# Fitting a nanobody to riboflavin kinase

The surface in question is a patch of helices, loops and a little strand on riboflavin kinase from Ignicoccus, where greasy side chains lie among charged ones. Our binder is a 126-residue nanobody with three binding loops, CDR1, CDR2 and CDR3. All structures and binding changes here come from computation, with nothing measured at the bench.

The target reads: MLAALYYVLKGDPYKALKEDLESLKKAKLLTEDLRITEKGMELIQQLISKPISLKGKVVSGDGEGRYYLSLEGYRRQVREKLGFDPFPGTLNVLLDPTSTEKKSTLMFKRPIILKGFTENGKRYGEVLAFPARVSGVEAALVIPLKTHHPPEIIELISPVELRKALKLKDGDEVEVLVY

The starting nanobody reads: EVQLQASGGGLVQAGGSLRLSCAASGRTFNLYSSAWFRQAPGKEREFVTAINWINGSTSYTDSVKGRFTISRDNAKNTVYLEMNSLKPEDTAVYYCATGKKLFKPNKISESIFDYWGQGTQVTVSS

Predicted structure:
């Protein structure tokens, strides 16, 4: 688990499990006094720089993506911060176990933040976004800050309807590259 | 595709203070480090300070330690340089830079930074 390395990078090593810190020392990613080694910095740089490849199967969502992407507060920010006007809907993907574990490395990447806003008298929350590609098609992975989705479920937005553009049905496998 | 706008320079008396700003716009999602460099007339551009966007760790060249402070506002994609106790030797064009790589504390070179601002003049009179 690389979460301990992230906690050390953030200056909070006490949030990491002691056994994980010892494993990082044995791998020569940390010094005995919990400083990140040159080898550790090279690993972090790779985690930041390389796209994360996630694999999974298309699943149906609860349909709420259409509603949230109808809101100008989110749509405006997607245009401004991600550079596209989103199709009103999300593609939901159930990640395989390896990809679910790799998704945790997103903690090293800097998210694009879609700030919360009030629209039509209702408050909407903050959403984290990461540029992505779904089988080569432009997209973004979105994570609402208050999400209760299981960690193996990811949601993707795109300027196009991804199911149609990629001829996807429930159960089809997809690859998602996250930047 | 990333544009940096540096501002806040000017003329100030020795011992005075200035605050520089560097706002990033465009595709800023891959930016993890920022720095200030400066170039005095007839001299090569030199490193002044850098900040890591992930953890806020900083590095300073020796001549500015204790006088200059770099800080960041991630929500605004803006980096600041607070300059205090200014000396005539601080007179230079100050350039902000930002990049996709994290810097190593003792190995900060211009090659780490992918994008550069146009610079802002700081002039310190005696």
């Amino acid at each position: 688990m690389l979460a301990a390395l992230y906690y050390v990078l953030k200056g909070d090593p006490y949030k990491a499990l002691k056994e994980d810190l010892e494993s990082l020392k044995k791998a020569k990613l940390l010094t005995e006094d919990l400083r990140i080694t040159e080898k550790g910095m090279e690993l972090i740089q790779q985690l930041i720089s390389k796209p994360i490849s996630l694999k999974g199967k298309v699943v149906s969502g609860d349909g709420e993506g259409r509603y949230y992407l109808s809101l100008e507060g989110y749509r405006r920010q997607v245009r401004e911060k991600l550079g596209f006007d989103p199709f009103p809907g999300t593609l939901n993907v159930l990640l395989d176990p390896t990809s679910t574990e790799k998704k945790s490395t997103l903690m090293f990447k800097r998210p694009i933040i879609l700030k919360g806003f009030t629209e039509n008298g209702k408050r909407y929350g903050e959403v984290l976004a990461f540029p992505a590609r779904v089988s080569g098609v432009e997209a973004a992975l979105v994570i609402p800050l208050k999400t209760h989705h299981p960690p193996e479920i990811i949601e993707l937005i795109s300027p196009v309807e991804l199911r149609k553009a990629l001829k996807l049905k429930d159960g089809d496998e997809v690859e998602v590259l996250v930047y | 595709e990333v544009q940096l706008q540096a501002s806040g320079g000017g003329l100030v008396q020795a011992g005075g203070s200035l605050r520089l700003s560097c706002a990033a716009s465009g595709r800023t999602f891959n930016l993890y480090s920022s720095a200030w460099f400066r170039q005095a007339p007839g001299k090569e551009r030199e490193f002044v300070t850098a900040i890591n966007w992930i953890n806020g760790s900083t590095s300073y060249t020796d001549s500015v330690k204790g006088r200059f402070t770099i800080s960041r506002d991630n929500a605004k994609n803006t980096v600041y340089l607070e300059m205090n106790s200014l000396k005539p030797e601080d007179t230079a064009v100050y350039y902000c830079a930002t990049g996709k790589k994290l810097f190593k504390p003792n190995k900060i070179s211009e090659s780490i930074f992918d994008y550069w601002g146009q610079g802002t003049q700081v002039t310190v009179s005696s």

Numbering runs sequentially along each chain, without an antibody scheme. Each variant is made from the best design so far, the parent sequence.

## 1. Positions 57 and 104

May I ask whether swapping Ser57 to Ile in CDR2 and Lys104 to Leu in CDR3 is bad news for binding? No, it is predicted to be good news, and both swaps are carried forward.

The starting nanobody has no reliable placement on the target. Now Leu104 rests against target Glu38 and Met41, while Ile57 makes no lasting contact. Leucine plausibly suits the greasy methionine better than a charged lysine does.

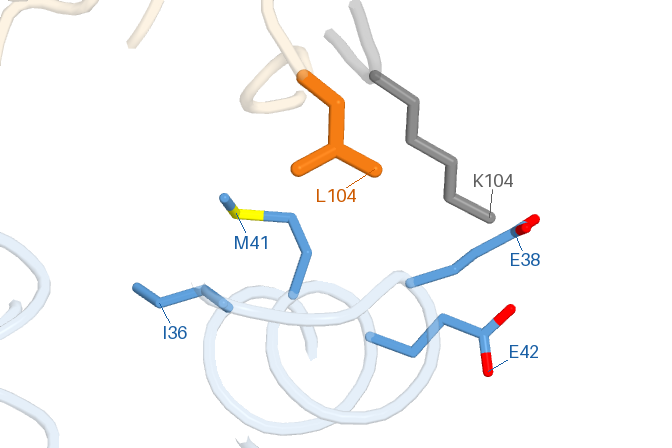
Lys104 to Leu beside target Glu38 and Met41, with the old side chain gray, the new one orange and target residues blue. Throughout, dashed lines are the polar contacts of just the one model drawn; the text goes by what most predictions agree on, which may be fewer bonds.

## 2. Positions 32 and 107

How would you describe the change in predicted affinity from Tyr32 to Ser in CDR1 and Lys107 to Val in CDR3? It falls steeply.

In the parent sequence, Tyr32 lies against target Ile48, Lys109 and Arg110 and hydrogen-bonds to that arginine's backbone. Binder Lys107 forms a salt bridge with target Glu38. Serine lacks the ring and valine the charge, and either loss could explain why the binder no longer finds a definite position.

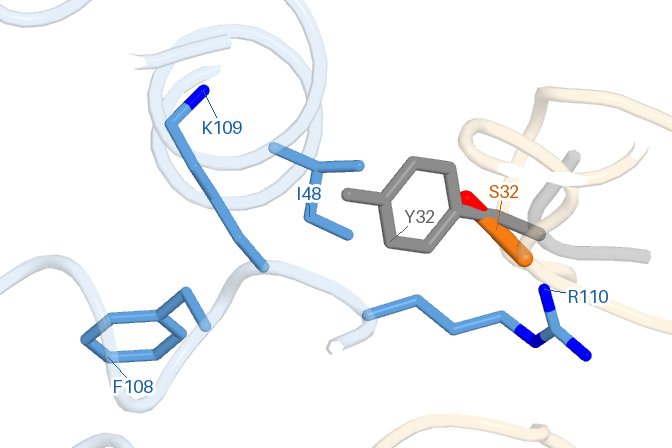
Tyr32 to Ser among target Ile48, Phe108, Lys109 and Arg110.

## 3. Positions 28, 32 and 100

What do Thr28 to Tyr and Tyr32 to Glu in CDR1, with Lys100 to Gln in CDR3, do to the strength of the complex? They are predicted to weaken it greatly.

The binder's placement becomes uncertain. Thr28 and Lys100 hydrogen-bond to target Arg110 and Gln45 respectively through backbone atoms, which their replacements also possess. Suspicion therefore leans toward Glu32, which puts a charge where a ring meets target Ile48.

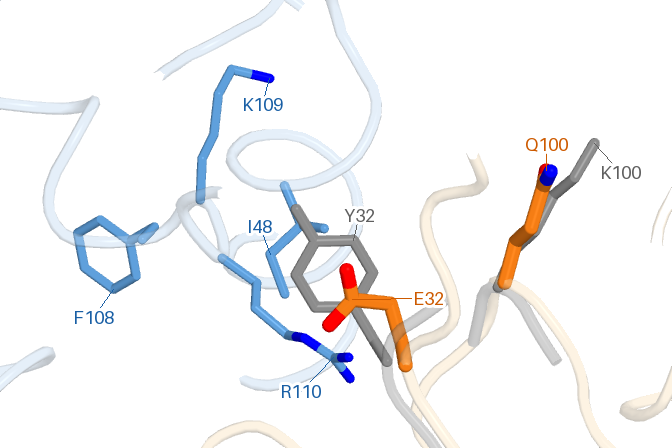
Tyr32 to Glu and Lys100 to Gln, with target Ile48, Lys109 and Arg110.

## 4. Positions 32 and 54

Is Tyr32 to Gln, together with Ile54 to Trp in CDR2, bad news for binding? Yes, the prediction is very bad news.

Ile54 touches target Leu9, and its backbone bonds to target Lys10, but the variant has no dependable arrangement. Glutamine can hydrogen-bond yet lacks tyrosine's broad face, and tryptophan may be too bulky at 54.

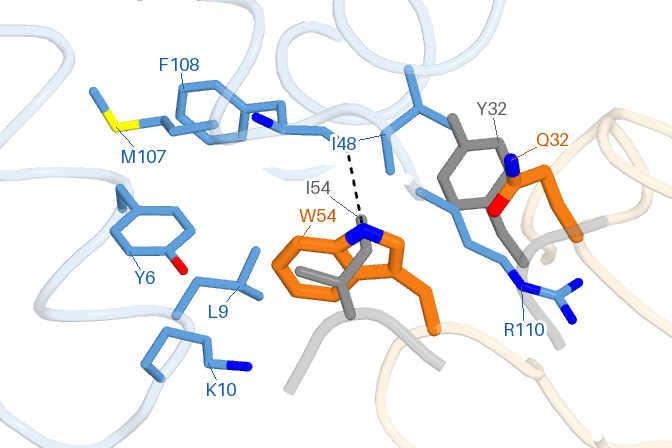
Ile54 to Trp and Tyr32 to Gln near target Leu9, Lys10, Ile48 and Arg110.

## 5. Positions 28 and 32

How does predicted affinity respond to Thr28 to Asn and Tyr32 to Arg? It drops sharply.

Both original residues bond to target Arg110, and with them replaced no clear binding mode remains. Arg32 would bring a positive charge beside target Lys109 and Arg110, so repulsion may compound the loss of the ring.

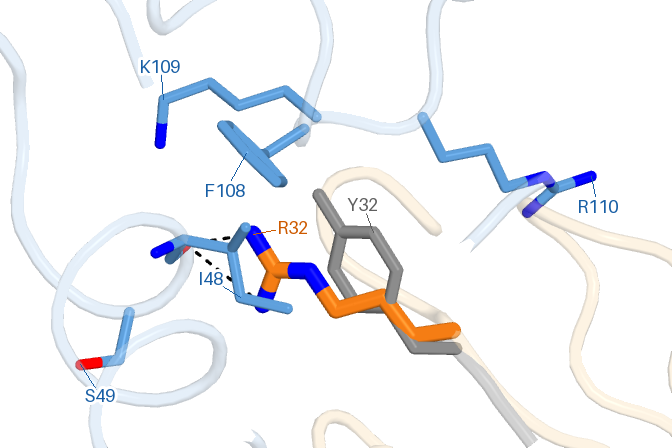
Tyr32 to Arg with target Ile48, Lys109 and Arg110.

## 6. Positions 29 and 31

What do Phe29 to Tyr and Leu31 to Ile, both in CDR1, do to the modelled strength of the complex? Nothing notable, so the parent sequence stays.

Either ring at 29 sits against target Ile112 and Pro131. Residue 31 keeps its bond to target Arg110, presumably because a backbone bond cares little which leucine isomer is attached.

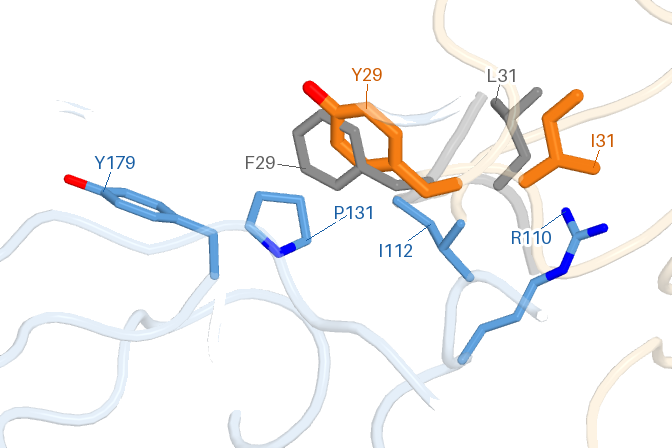
Phe29 to Tyr and Leu31 to Ile beside target Arg110, Ile112 and Pro131.

## 7. Positions 57, 105 and 112

Would you call Ile57 to Ser in CDR2, with Pro105 to Ser and Ile112 to Thr in CDR3, bad news for binding? No, the prediction is neither good nor bad, and none is kept.

These binder positions make no persistent target contact before or after. Since restoring Ser57 appears harmless, Leu104 is the likelier source of the first variant's gain.

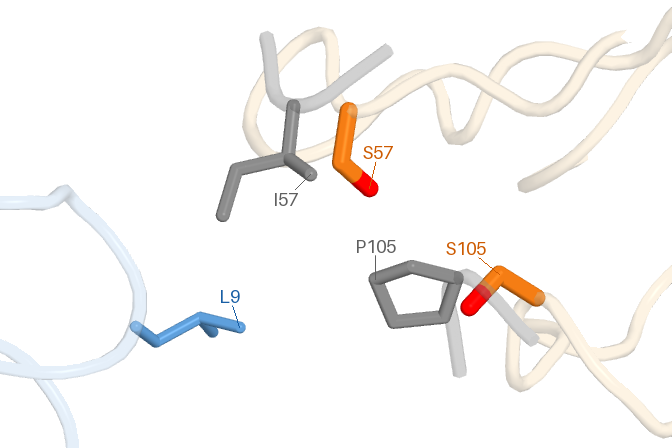
Ile57 to Ser and Pro105 to Ser, with target Leu9.

## 8. Positions 100, 103 and 104

What change in predicted affinity follows Lys100 to Asn, Phe103 to Ala and Leu104 to Pro, all in CDR3? It falls a long way.

In the parent sequence, the Lys100 backbone bonds to target Gln45, Phe103 grazes target Met41, and Leu104 covers target Glu38 and Met41. The variant cannot be placed with confidence. It sheds hydrophobic surface, and proline may also bend the loop out of shape.

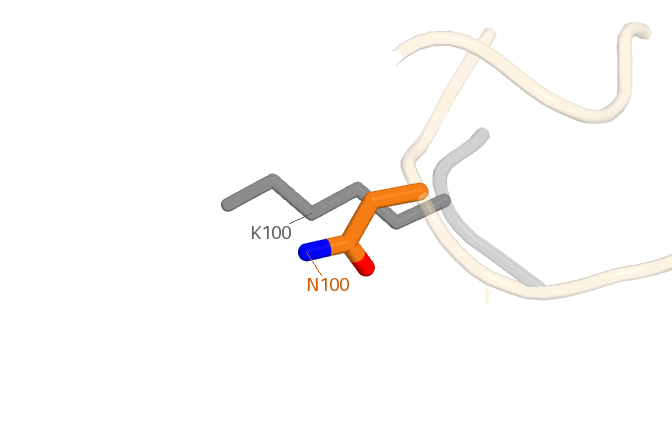
Lys100 to Asn, with no target residue near enough to draw.

## 9. Positions 32 and 55

What do Tyr32 to Leu in CDR1 and Asn55 to Lys in CDR2 do to the complex? They are expected to weaken it severely.

Asn55 nestles against target Leu9 and bonds to its backbone, whereas the variant has no settled position. Leucine at 32 is greasy but has no hydroxyl for the backbone of target Arg110, so hydrogen bonds may be lost in both loops.

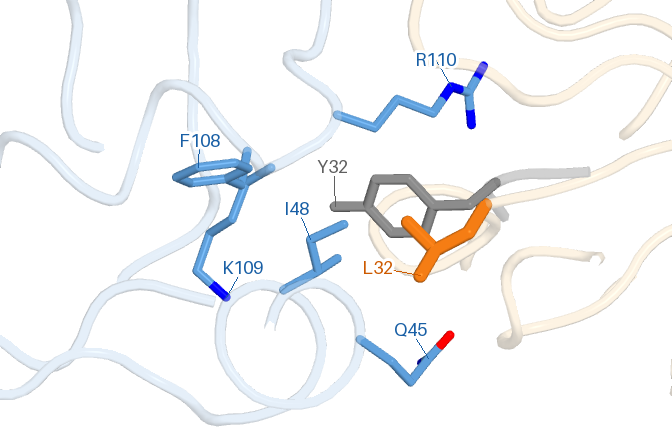
Tyr32 to Leu among target Gln45, Ile48, Lys109 and Arg110.

## 10. Positions 32 and 54

May I ask whether Tyr32 to Leu is bad news when paired with Ile54 to Phe? Yes, predicted binding is far worse.

Again no trustworthy complex emerges, although Asn55 is left alone. Losing the tyrosine's hold around target Arg110 is the recurring suspect, but Phe54 may also fit poorly against target Leu9.

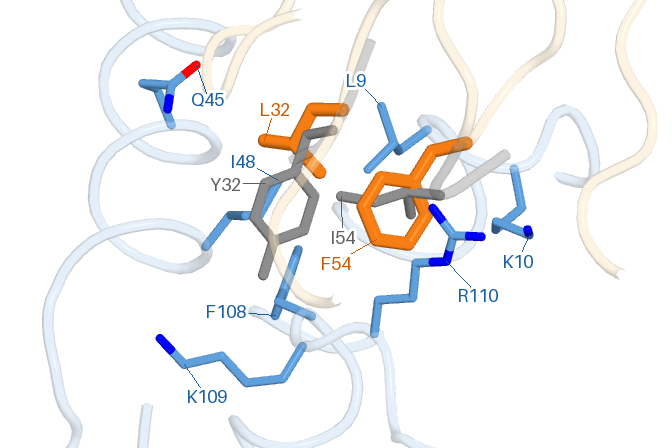
Ile54 to Phe and Tyr32 to Leu near target Leu9, Lys10, Ile48 and Arg110.

## 11. Positions 28, 29 and 54

How would you describe predicted affinity after Thr28 to Asp, Phe29 to Tyr and Ile54 to Tyr? It rises greatly, and this variant becomes the parent sequence.

Where Ile54 leans on target Leu9 and bonds to Lys10, Tyr54 spreads across target Tyr6, Leu9, Lys10 and Phe108 and hydrogen-bonds to the Phe108 backbone. Tyr29 keeps target Ile112 and trades Pro131 for Lys81, bonding to its backbone.

Meanwhile, residue 28 loses its bond to target Arg110, binder Asn55 eases off target Leu9, and framework Arg72 comes near the like charge of Arg110. Tyr54, a ring with a polar tip, looks the likeliest contributor, though no swap is tested alone.

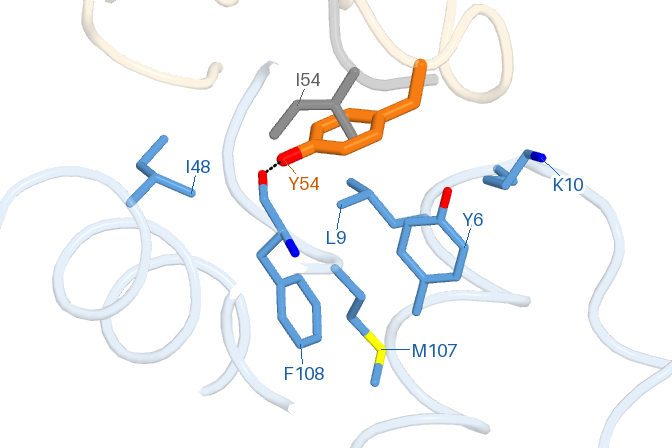
Ile54 to Tyr among target Tyr6, Leu9, Lys10 and Phe108.

## 12. Positions 55 and 100

What do Asn55 to Lys and Lys100 to Arg do to the strength of the complex? They are predicted to strengthen it, and both join the parent sequence.

Residue 55 goes from brushing target Lys10 to brushing Leu9, and Arg100 keeps the backbone bond to target Gln45. These contacts do not explain the gain. Still, tolerance of Lys55 here points toward Leu32 as the trouble in variant 9.

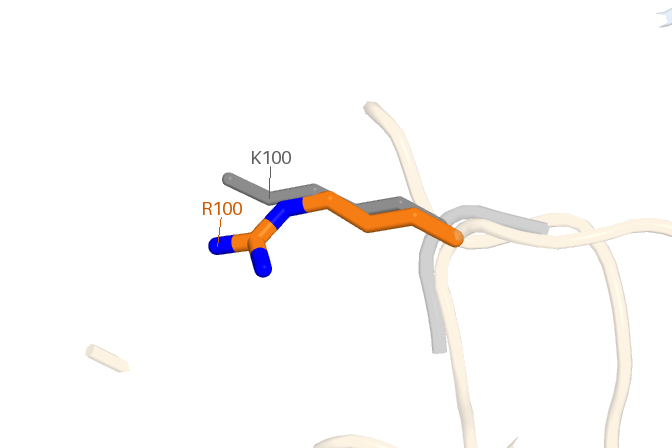
Lys100 to Arg, with no target residue within drawing range.

## 13. Positions 53 and 55

Are Trp53 to Asp and Lys55 to Phe, both in CDR2, bad news for binding? Yes, computed binding suffers badly.

The new contacts look attractive: Asp53 forms a salt bridge with target Arg110, and Phe55 reaches target Leu9, Met41 and Ile44. But tryptophan's cover over target Arg110 and Pro111 is gone. Binder Tyr32 also loses target Lys109, Asn52 its bond to target Leu9, and Tyr54 its contact with target Tyr6. Apparently the gains cannot repay the lost ring and the disturbed neighbours.

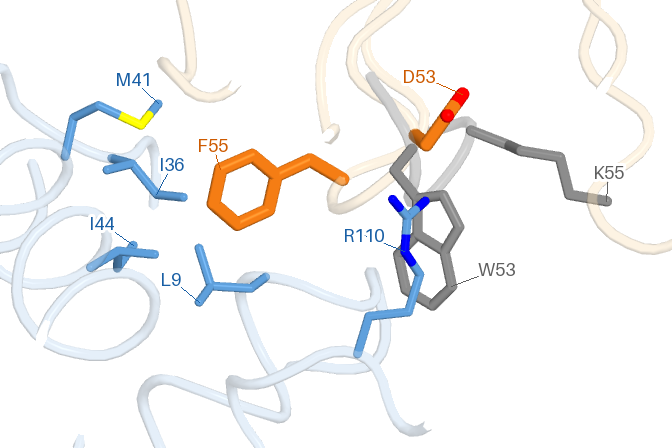
Lys55 to Phe and Trp53 to Asp, superimposed near target Leu9, Met41, Ile44 and Arg110.

## 14. Positions 27, 52 and 54

Which way does predicted affinity move with Arg27 to Ala in CDR1, plus Asn52 to Arg and Tyr54 to Ile in CDR2? It falls heavily.

Ala27 gives up only glancing contacts with target Arg79, Glu80 and Gly83. Arg52 merely skims target Leu9 and Met41, and the bonds from binder positions 52 and 56 to the Leu9 backbone vanish. Ile54 keeps target Leu9 and Lys10 but misses Tyr6 and Phe108. The damage probably lies in CDR2, outweighing new packing elsewhere on target Lys115 and Glu38.

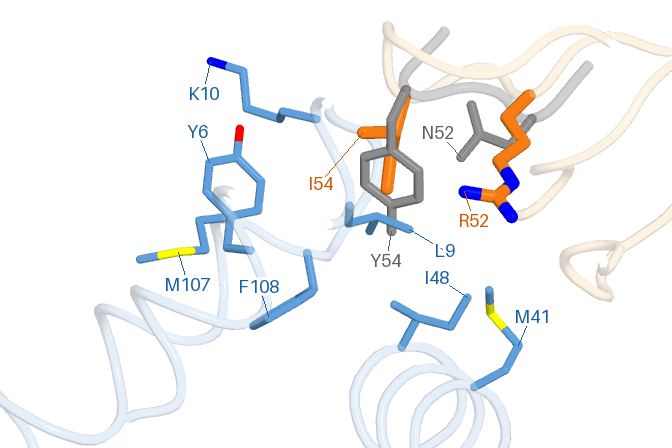
Tyr54 to Ile and Asn52 to Arg with target Tyr6, Leu9, Met41 and Phe108.

## 15. Positions 31, 54 and 55

What do Leu31 to Ile, Tyr54 to Leu and Lys55 to Asn do to the complex? They greatly reduce its modelled strength.

Ile31 keeps its backbone bond, and Asn55 regains its hold on target Leu9. Leu54 touches Leu9 and bonds to target Lys10 but reaches neither Tyr6 nor Phe108. Binder Asn52 and Gly56 lose their bonds to Leu9, and Trp53 slips off target Pro111. The missing tyrosine is the probable main cause, though reversing the swap at 55 may contribute.

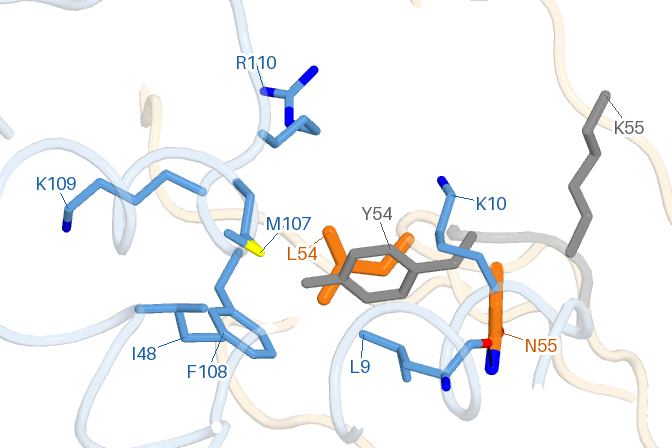
Tyr54 to Leu and Lys55 to Asn beside target Leu9, Lys10 and Phe108.

## 16. Positions 29 and 102

If you don't mind my asking, are Tyr29 to Asp in CDR1 and Leu102 to Gly in CDR3 bad news for binding? Yes, they are predicted to be very bad news.

In the parent sequence, Tyr29 rests on target Ile112, while Leu102 lies across target Met41, Ile44 and Ile48, its backbone bonded to Gln45. Both swaps strip away nonpolar surface, and glycine adds flexibility, which may be why the binder loses its defined position.

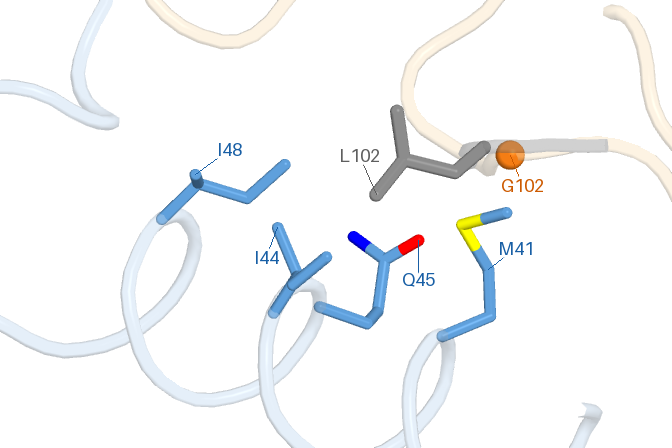
Leu102 to Gly, superimposed beside target Met41, Ile44, Gln45 and Ile48.

## What this target wants from a binder

The best design is variant 12, predicted to bind far better than the start, with a confidently modelled interface. It carries Thr28 to Asp, Phe29 to Tyr, Ile54 to Tyr, Asn55 to Lys, Ser57 to Ile, Lys100 to Arg and Lys104 to Leu.

Its sequence reads: EVQLQASGGGLVQAGGSLRLSCAASGRDYNLYSSAWFRQAPGKEREFVTAINWYKGITSYTDSVKGRFTISRDNAKNTVYLEMNSLKPEDTAVYYCATGRKLFLPNKISESIFDYWGQGTQVTVSS

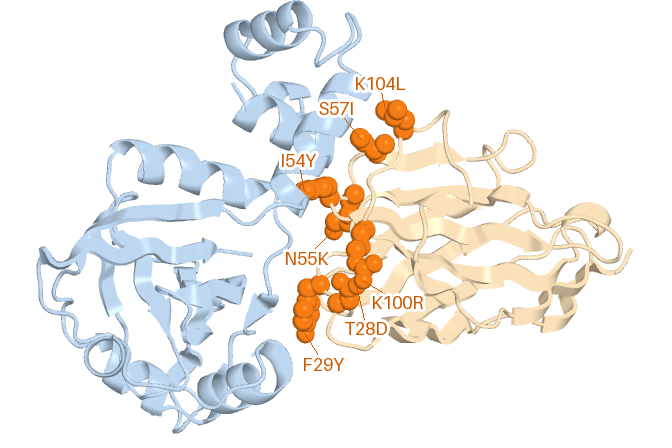
The whole final complex, with the target pale blue, the binder pale orange and side chains that differ from the start as orange spheres.

The predictions favor aromatic rings in CDR1 and CDR2. Tyr32 and Tyr54 each combine broad packing with a hydrogen bond to the target backbone, at Arg110 and Phe108 respectively. Trp53 covers target Arg110 and Pro111, and either phenylalanine or tyrosine at 29 can meet target Ile112.

In CDR3, they favor leucines at 102 and 104 against the helical face around target Met41, with a positive Lys107 opposite target Glu38. They also favor loop shapes that preserve the bonds from Asn52 and Gly56 to target Leu9, from residue 31 and framework Asn77 to target Arg110, and from residues 100 and 102 to target Gln45. Binder positions 57, 105 and 112 appear more forgiving.

They disfavor replacing those rings with small, aliphatic or charged side chains, even for a new salt bridge, and putting glycine or proline in place of the contacting leucines. Because the swaps always come in groups, each preference remains an inference, best supported for the tyrosines at 32 and 54.